Interviewer: The target is a bacterial polyketide cyclase: MEFSWPEFATSRTVDGRLSWTAEFDSYDQYREVCYYRVRVFDGDRRVGEVTADVGTEFAGDDWTTPAFESELRARIARIAQDAAARFEL

The starting binder is a nanobody, numbered sequentially along its chain: QVQLVESGGGLVQAGGSLRLSCAASGFTLNIFIMYWYRQAPGKEREWVAAIGVYSGRTRYADSVKGRFTISRDNAKNTVYLQMNSLKPEDTAVYYCNVAAFISRRTIRSYWGQGTQVTVSA

Predicted complex (target, then binder):
């Protein structure tokens, strides 16, 4: 069984004014935290970049389950969405 | 290629102790978490314990906290489960499982064949 870090297609902010992508950057095995690079765009212009970090201890014990992958994806998306919204206005 | 071989299972009276071992070979993989699971007859496989290879952090299912201890031997590629105060409900096949990076982006899990633990009343 395998797990690959989620990839994100271009997503829009809640109000649709900006868009964002999130790419896996690294995993810190000592802290048990993954890092995603979030890039924020206004049309084709990049207006910002932030690092989103998510602890991996939330999904219980089995990294290879669909439930773990789904929850991780949801958490990263929430952090990325919140980070992207800060570039509005 | 990782191979996992469990040992140390057997028959023990309630209140007794056993130590399970899981020997891992194929050191070309970057193993970062090791687990114990168990499966009783007619039940789904359930998680028992985990240890982060680099973090050293241990975690346990509520049903075994205070009775079971997961550990590893850095000099041998081996993880252990010390099982104390055993109860008949601990009767199961015990499996080790490891998670390893097979690339920067991909984690794969590997399972052992299992070892039987039987706790008599």
């Amino acid at each position: 069984m395998e797990f690959s870090w989620p990839e994100f297609a271009t997503s829009r902010t809640v109000d649709g004014r900006l868009s964002w992508t999130a790419e896996f950057d690294s995993y810190d095995q000592y802290r048990e935290v993954c890092y995603y690079r979030v890039r924020v765009f206004d049309g084709d212009r990049r207006v910002g970049e932030v690092t989103a970090d998510v602890g991996t201890e939330f999904a219980g014990d089995d990294w290879t389950t669909p439930a773990f992958e789904s929850e991780l994806r949801a958490r990263i998306a929430r952090i990325a969405q919140d980070a992207a919204a800060r570039f509005e206005l | 290629q990782v191979q996992l071989v469990e040992s140390g299972g057997g028959l023990v009276q309630a209140g007794g102790s056993l130590r399970l071992s899981c020997a891992a070979s194929g050191f070309t993989l970057n193993i970062f978490i090791m687990y114990w699971y168990r499966q009783a007859p007619g039940k789904e496989r359930e998680w028992v314990a985990a240890i982060g290879v680099y973090s050293g952090r241990t975690r346990y299912a509520d049903s075994v906290k205070g009775r079971f201890t997961i550990s590893r031997d850095n000099a041998k590629n081996t993880v252990y489960l010390q099982m104390n105060s055993l109860k008949p409900e601990d009767t199961a096949v015990y499996y080790c499982n490891v998670a390893a990076f097979i690339s920067r982006r991909t984690i794969r899990s590997y399972w052992g064949q299992g070892t039987q633990v039987t706790v008599s009343a």

Where is the site?

Designer: It spans the target's N-terminal residues, the stretch from Phe24 to Glu32, and an acidic loop from Glu57 to Thr64. The starting nanobody has no reliable placement there. All structures here are predicted, and every outcome is computed from them, not measured.

Interviewer: What do R59H in CDR2 and R108Q in CDR3 do?

Designer: The pair is predicted to bind worse and is dropped. Neither version docks convincingly, so contacts cannot explain why.

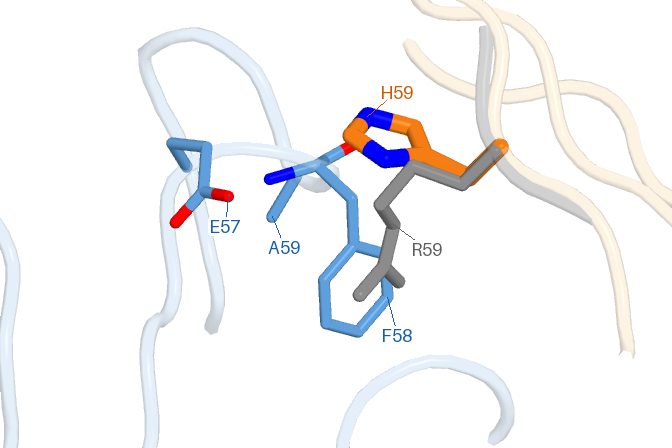
R59H near target Glu57, Phe58 and Ala59, with the old binder overlaid on the new pose (old side chain gray, new orange, target blue). In every panel, a dashed line is a polar contact in that particular model; some don't hold up in repeat predictions, and the text doesn't count them.

Interviewer: And N30S in CDR1 with S55Q in CDR2?

Designer: That is also a poorer predicted binder than the start, which stays. The pose remains too uncertain to interpret.

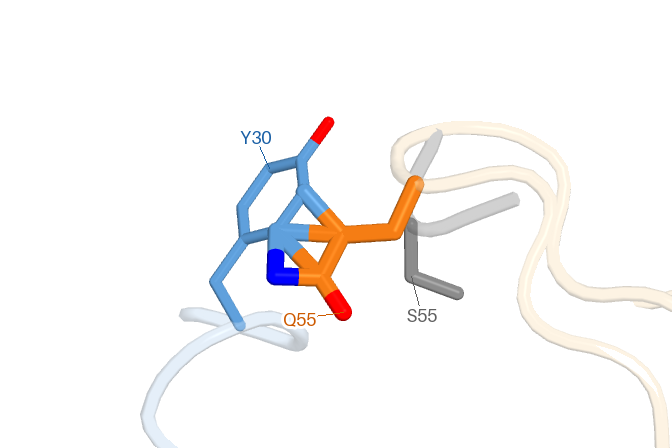
S55Q near target Tyr30, with the old binder overlaid on the new pose.

Interviewer: What about A50R in CDR2?

Designer: It is predicted to bind better and becomes the current lead. A credible pose emerges, with Arg50 forming a salt bridge to target Glu32. A long, positive side chain plausibly anchors the binder on this acidic surface as alanine cannot.

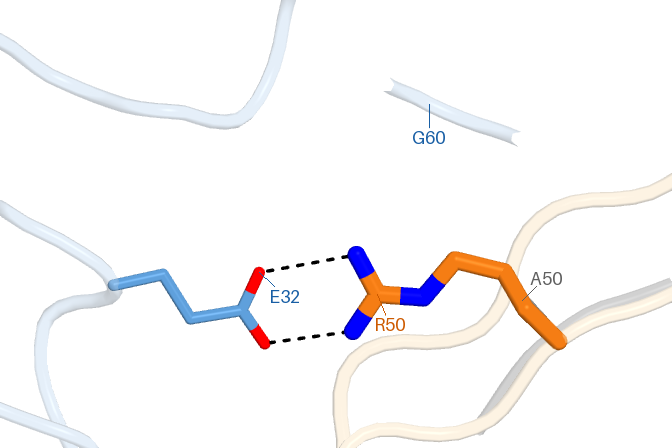
A50R with target Glu32 and Gly60.

Interviewer: Then Y54F, also in CDR2?

Designer: The score is about level, so the lead stands. Either ring rests against target Gln29 and Tyr30, suggesting the hydroxyl adds little.

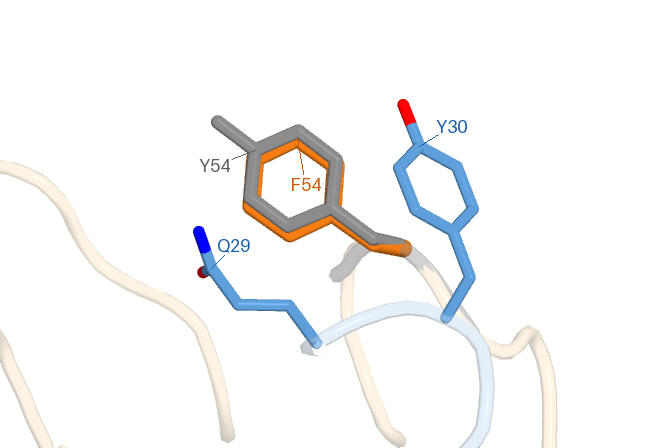
Y54F with target Gln29 and Tyr30.

Interviewer: How does R108A fare?

Designer: It is predicted to bind about equally well and is not kept. Arg108's salt bridge to target Glu2 goes, and alanine only grazes Met1 and Glu2. Other contacts shift, including a new hydrogen bond from binder Tyr37 to target Gly60, so the bridge may be dispensable or compensated.

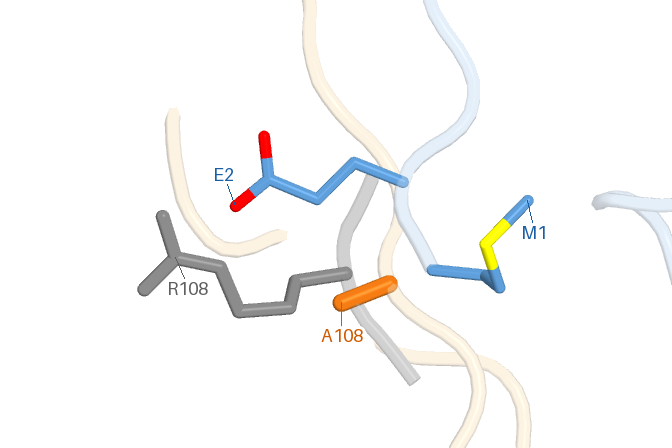
R108A with target Met1 and Glu2.

Interviewer: What happens with A99N and T106V in CDR3?

Designer: This is a far better predicted binder, and both carry forward. Ala99 makes no consistent contact, whereas Asn99 hydrogen-bonds to target Asp62 and the Trp63 backbone. Val106 gives up threonine's hydrogen bond to target Ser4 but stays against Glu2. Binder Arg50 also gains a salt bridge to target Glu57. Asparagine's bonds are a tempting explanation, but neither mutation is tested alone.

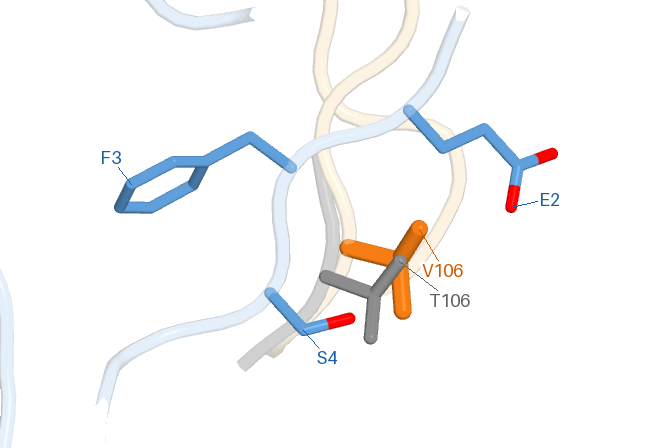
T106V with target Glu2, Phe3 and Ser4.

Interviewer: And a larger ring, Y54W?

Designer: Predicted binding is essentially unchanged, and Tyr54 stays. Tryptophan keeps both contacts and adds a hydrogen bond to target Gln29, while binder Arg59 loses its salt bridge to target Glu57. The position seems tolerant of different aromatics.

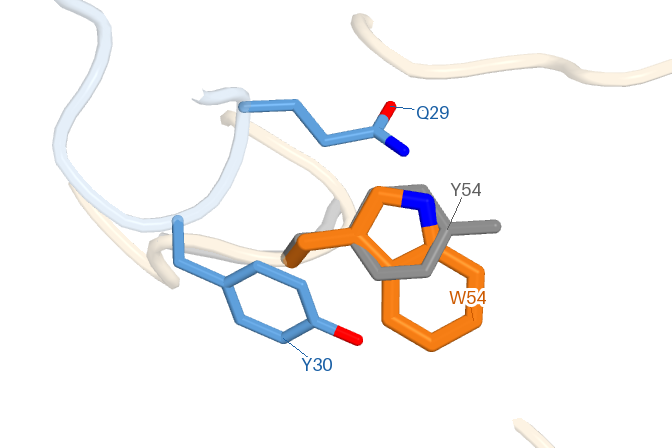
Y54W with target Gln29 and Tyr30.

Interviewer: What does F101H do in CDR3?

Designer: It is predicted to bind far worse and is discarded. Histidine still meets target Tyr27 and even hydrogen-bonds to Trp5, but binder Ile33 and Tyr35 lose packing against the acidic loop. The larger, less polar phenyl ring may seat the binder better.

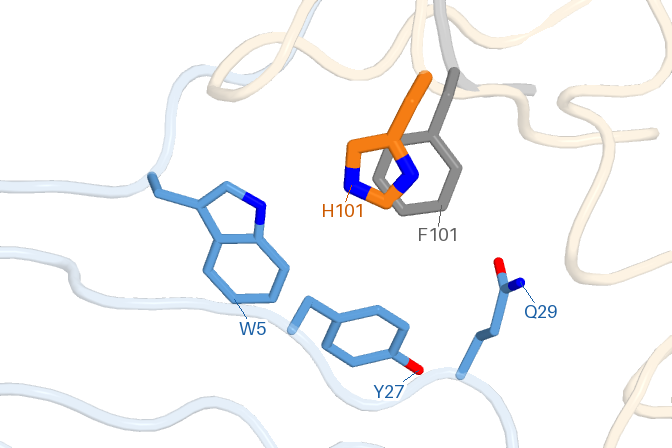
F101H with target Trp5, Tyr27 and Gln29.

Interviewer: Next, Y35A in CDR1 with V106L?

Designer: By the score it is far inferior, so neither stays. Tyr35 lies along target Gly60 to Asp62 and hydrogen-bonds to the Asp61 backbone, while alanine only brushes Asp61. Leu106 keeps valine's contact with target Glu2. I suspect the missing ring, though the pairing prevents proof.

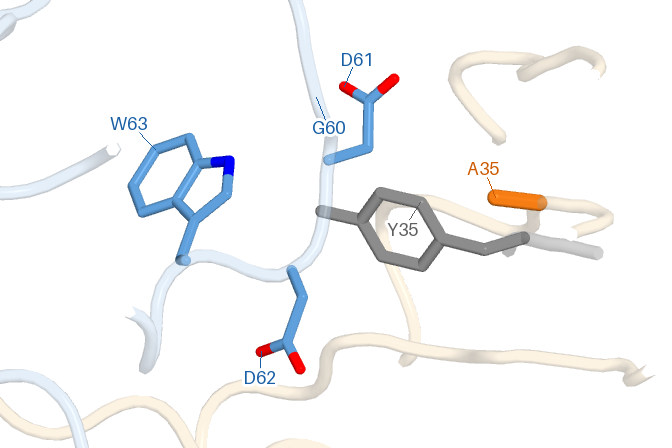
Y35A with target Gly60, Asp61, Asp62 and Trp63.

Interviewer: How about G52L and T58V in CDR2?

Designer: They give a much poorer predicted binder and are set aside. Leu52 presses against target Glu32, which glycine hardly reaches, and Val58 loses threonine's faint contact with Glu57. Binder Arg57 gains a salt bridge to target Glu32, but Arg50 loses its bridge to Glu57. Leucine may be crowding this charged cluster.

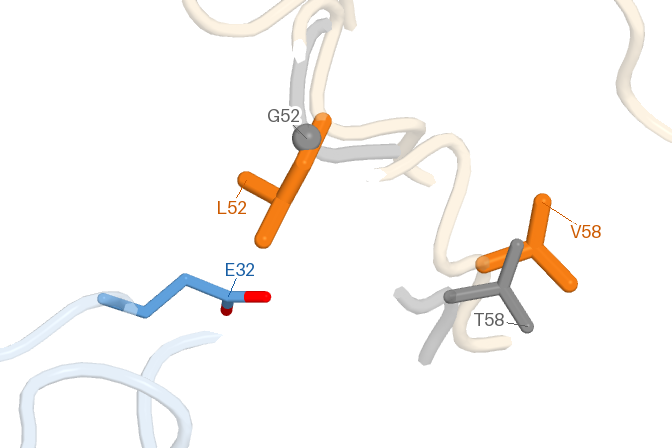
G52L and T58V with target Glu32.

Interviewer: And N30K with Y54P?

Designer: That pair is predicted to bind far worse, and the lead holds. Asn30 only skims target Gln29, while Tyr54 lies against Gln29 and Tyr30. The variant has no trustworthy pose. Proline removes the aromatic ring and constrains the loop, but lysine could contribute too.

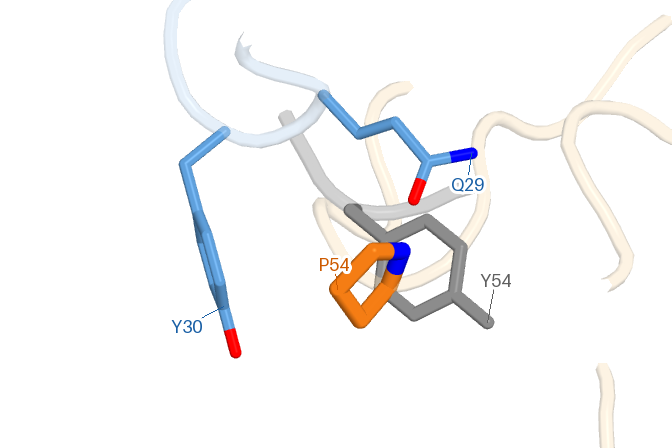
Y54P with target Gln29 and Tyr30.

Interviewer: What comes of S55D?

Designer: It is far inferior by the score and is rejected. Ser55 hydrogen-bonds to target Glu32, and with aspartate the docking becomes unreliable. Replacing a hydroxyl donor with a negative charge beside glutamate probably causes repulsion.

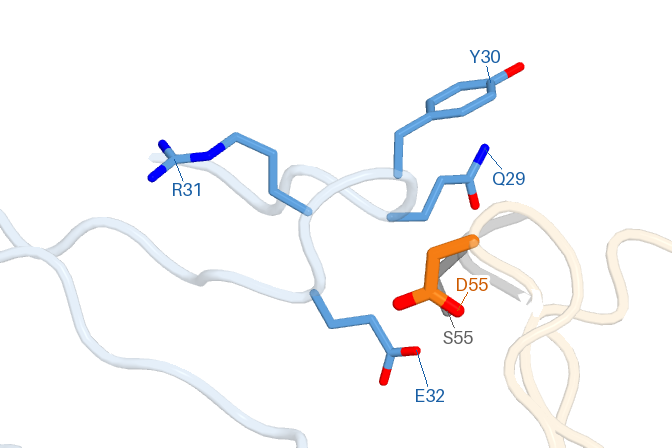
S55D near target Gln29, Tyr30, Arg31 and Glu32, overlaid on the earlier design's pose.

Interviewer: What about Y54F together with I102Y in CDR3?

Designer: The combination is a better predicted binder and becomes the current lead. Phe54 keeps the contacts with target Gln29 and Tyr30, while Tyr102 has no lasting contact, where isoleucine grazes Glu2. Binder Ser55, Asn99 and Arg104 gain packing against target Tyr30, Trp63 and Phe24, respectively. Y54F alone is neutral in an earlier lead, so Tyr102 may help indirectly, but neither is isolated here.

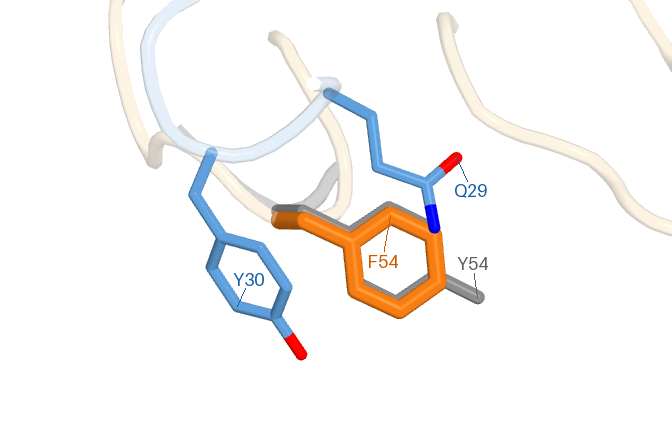
Y54F with target Gln29 and Tyr30.

Interviewer: Then F54N with R105P in CDR3?

Designer: The variant is predicted to bind far worse and is dropped. No dependable pose remains. In the lead, Phe54 covers target Gln29 and Tyr30, while Arg105 pairs backbones with Trp5 and forms a salt bridge to Glu7. Asparagine lacks the ring, and proline lacks both the charge and a backbone NH, so either could be responsible.

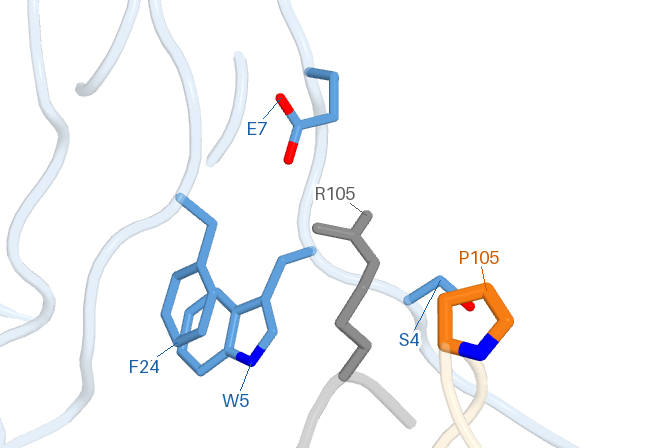
R105P near target Ser4, Trp5, Glu7 and Phe24, overlaid on the earlier design's pose.

Interviewer: What if N99A and V106T restore the original residues?

Designer: That makes a far poorer predicted binder, so Asn99 and Val106 remain. Ala99 touches target Trp63 but loses both hydrogen bonds, and Thr106 still meets Glu2. Binder Arg50 loses its bridge to target Glu57. This supports the pair's value without separating its members.

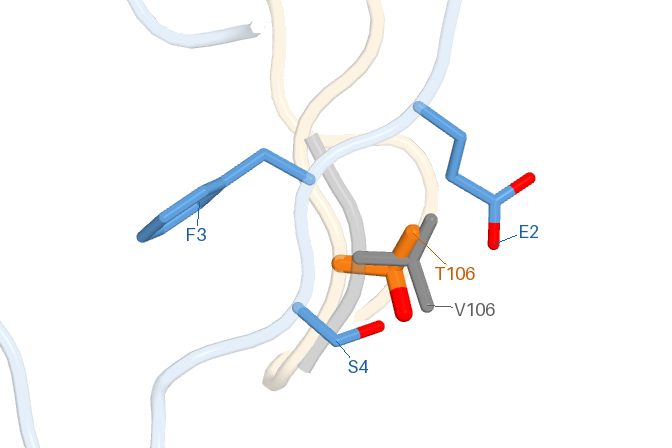
V106T with target Glu2, Phe3 and Ser4.

Interviewer: And G52D alone?

Designer: It is predicted to bind much worse, and glycine stays. Gly52 sits just within reach of target Glu32, and the variant cannot be placed with confidence. Charge repulsion is plausible, but given the leucine round, there may simply be little room.

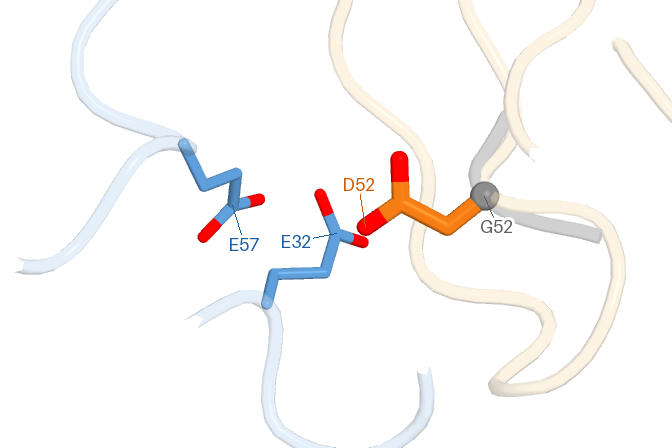
G52D near target Glu32 and Glu57, overlaid on the earlier design's pose.

Interviewer: How do F101H and R104F fare together?

Designer: They are far inferior by the score and are not adopted. His101 contacts target Trp5 instead of Tyr27. Arg104 lies against target Phe24 and hydrogen-bonds to the Asp25 backbone, whereas phenylalanine hardly reaches either. F101H alone is already costly in an earlier lead, so R104F's share is unclear.

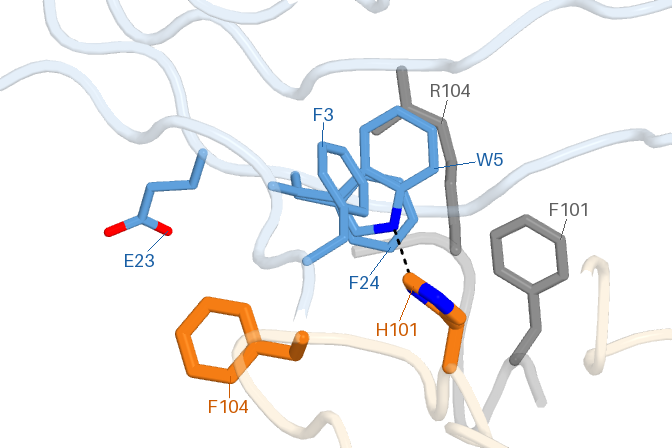
R104F and F101H with target Phe3, Trp5, Glu23 and Phe24, the old binder overlaid on the new pose.

Interviewer: What about R59F with R108N?

Designer: This is a much poorer predicted binder, leaving the lead unchanged. Arg59 hydrogen-bonds to the target's Glu57 backbone and contacts Ala59, while phenylalanine only skims Glu57. Asn108 loses the salt bridge to target Glu2, and binder Arg50 loses its bridge to Glu57. Since R108A is tolerated earlier, position 59 is the likelier cause.

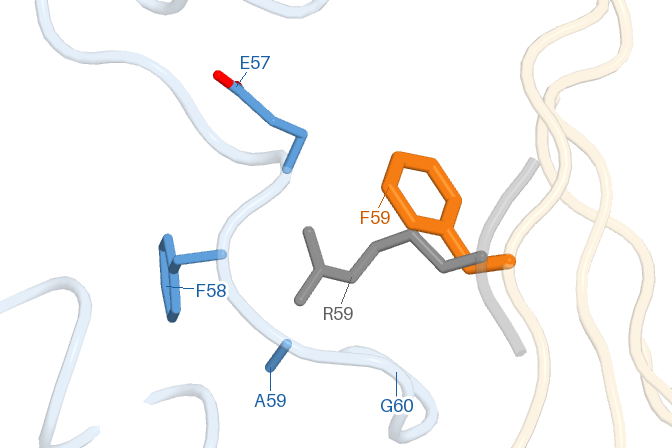
R59F with target Glu57, Phe58, Ala59 and Gly60.

Interviewer: Which design is best overall?

Designer: The one carrying A50R, Y54F, A99N, I102Y and T106V. It is predicted to bind far better than the start, with a confidently modelled interface.

Its sequence is: QVQLVESGGGLVQAGGSLRLSCAASGFTLNIFIMYWYRQAPGKEREWVARIGVFSGRTRYADSVKGRFTISRDNAKNTVYLQMNSLKPEDTAVYYCNVNAFYSRRVIRSYWGQGTQVTVSA

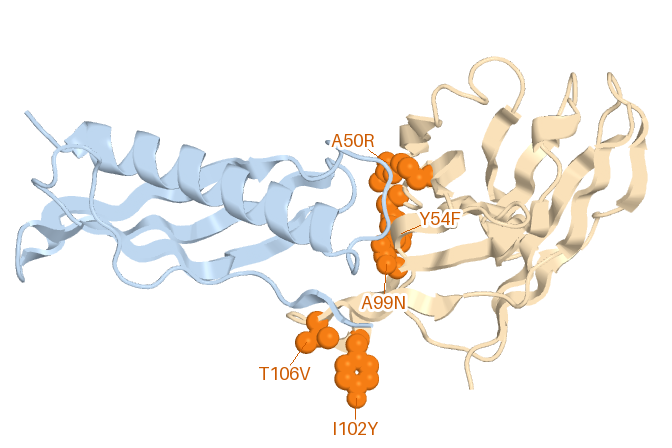
The final complex, with the target pale blue, the binder pale orange and the changed side chains as orange spheres.

Interviewer: So what does this target want from a binder?

Designer: The predictions favor positive charges and hydrogen-bond donors facing its acidic residues. Binder Arg50 bridges target Glu32 and Glu57, supported by Ser55 and Arg59. Binder Tyr35, Tyr37, Trp47, Asn97 and Asn99 grip the target loop from Gly60 to Trp63, with Asn99 favored as a pair with Val106.

They also favor aromatic rings on the binder: Phe101 against target Tyr27, and phenylalanine, tyrosine or tryptophan at 54 against Gln29 and Tyr30. In CDR3, Arg105, Ile107 and Ser109 pair backbones with target Trp5, Phe3 and Met1, like an added strand, while Arg108's salt bridge looks less essential.

Avoid aspartate at binder positions 52 and 55, and histidine at 101. Less certainly, since these come from paired mutations, avoid bulk at 52, proline at 54 or 105, and losing Tyr35 or Arg59. An extra hydrogen bond brings no predicted gain in several rounds where neighboring contacts give way, so judge the whole interface.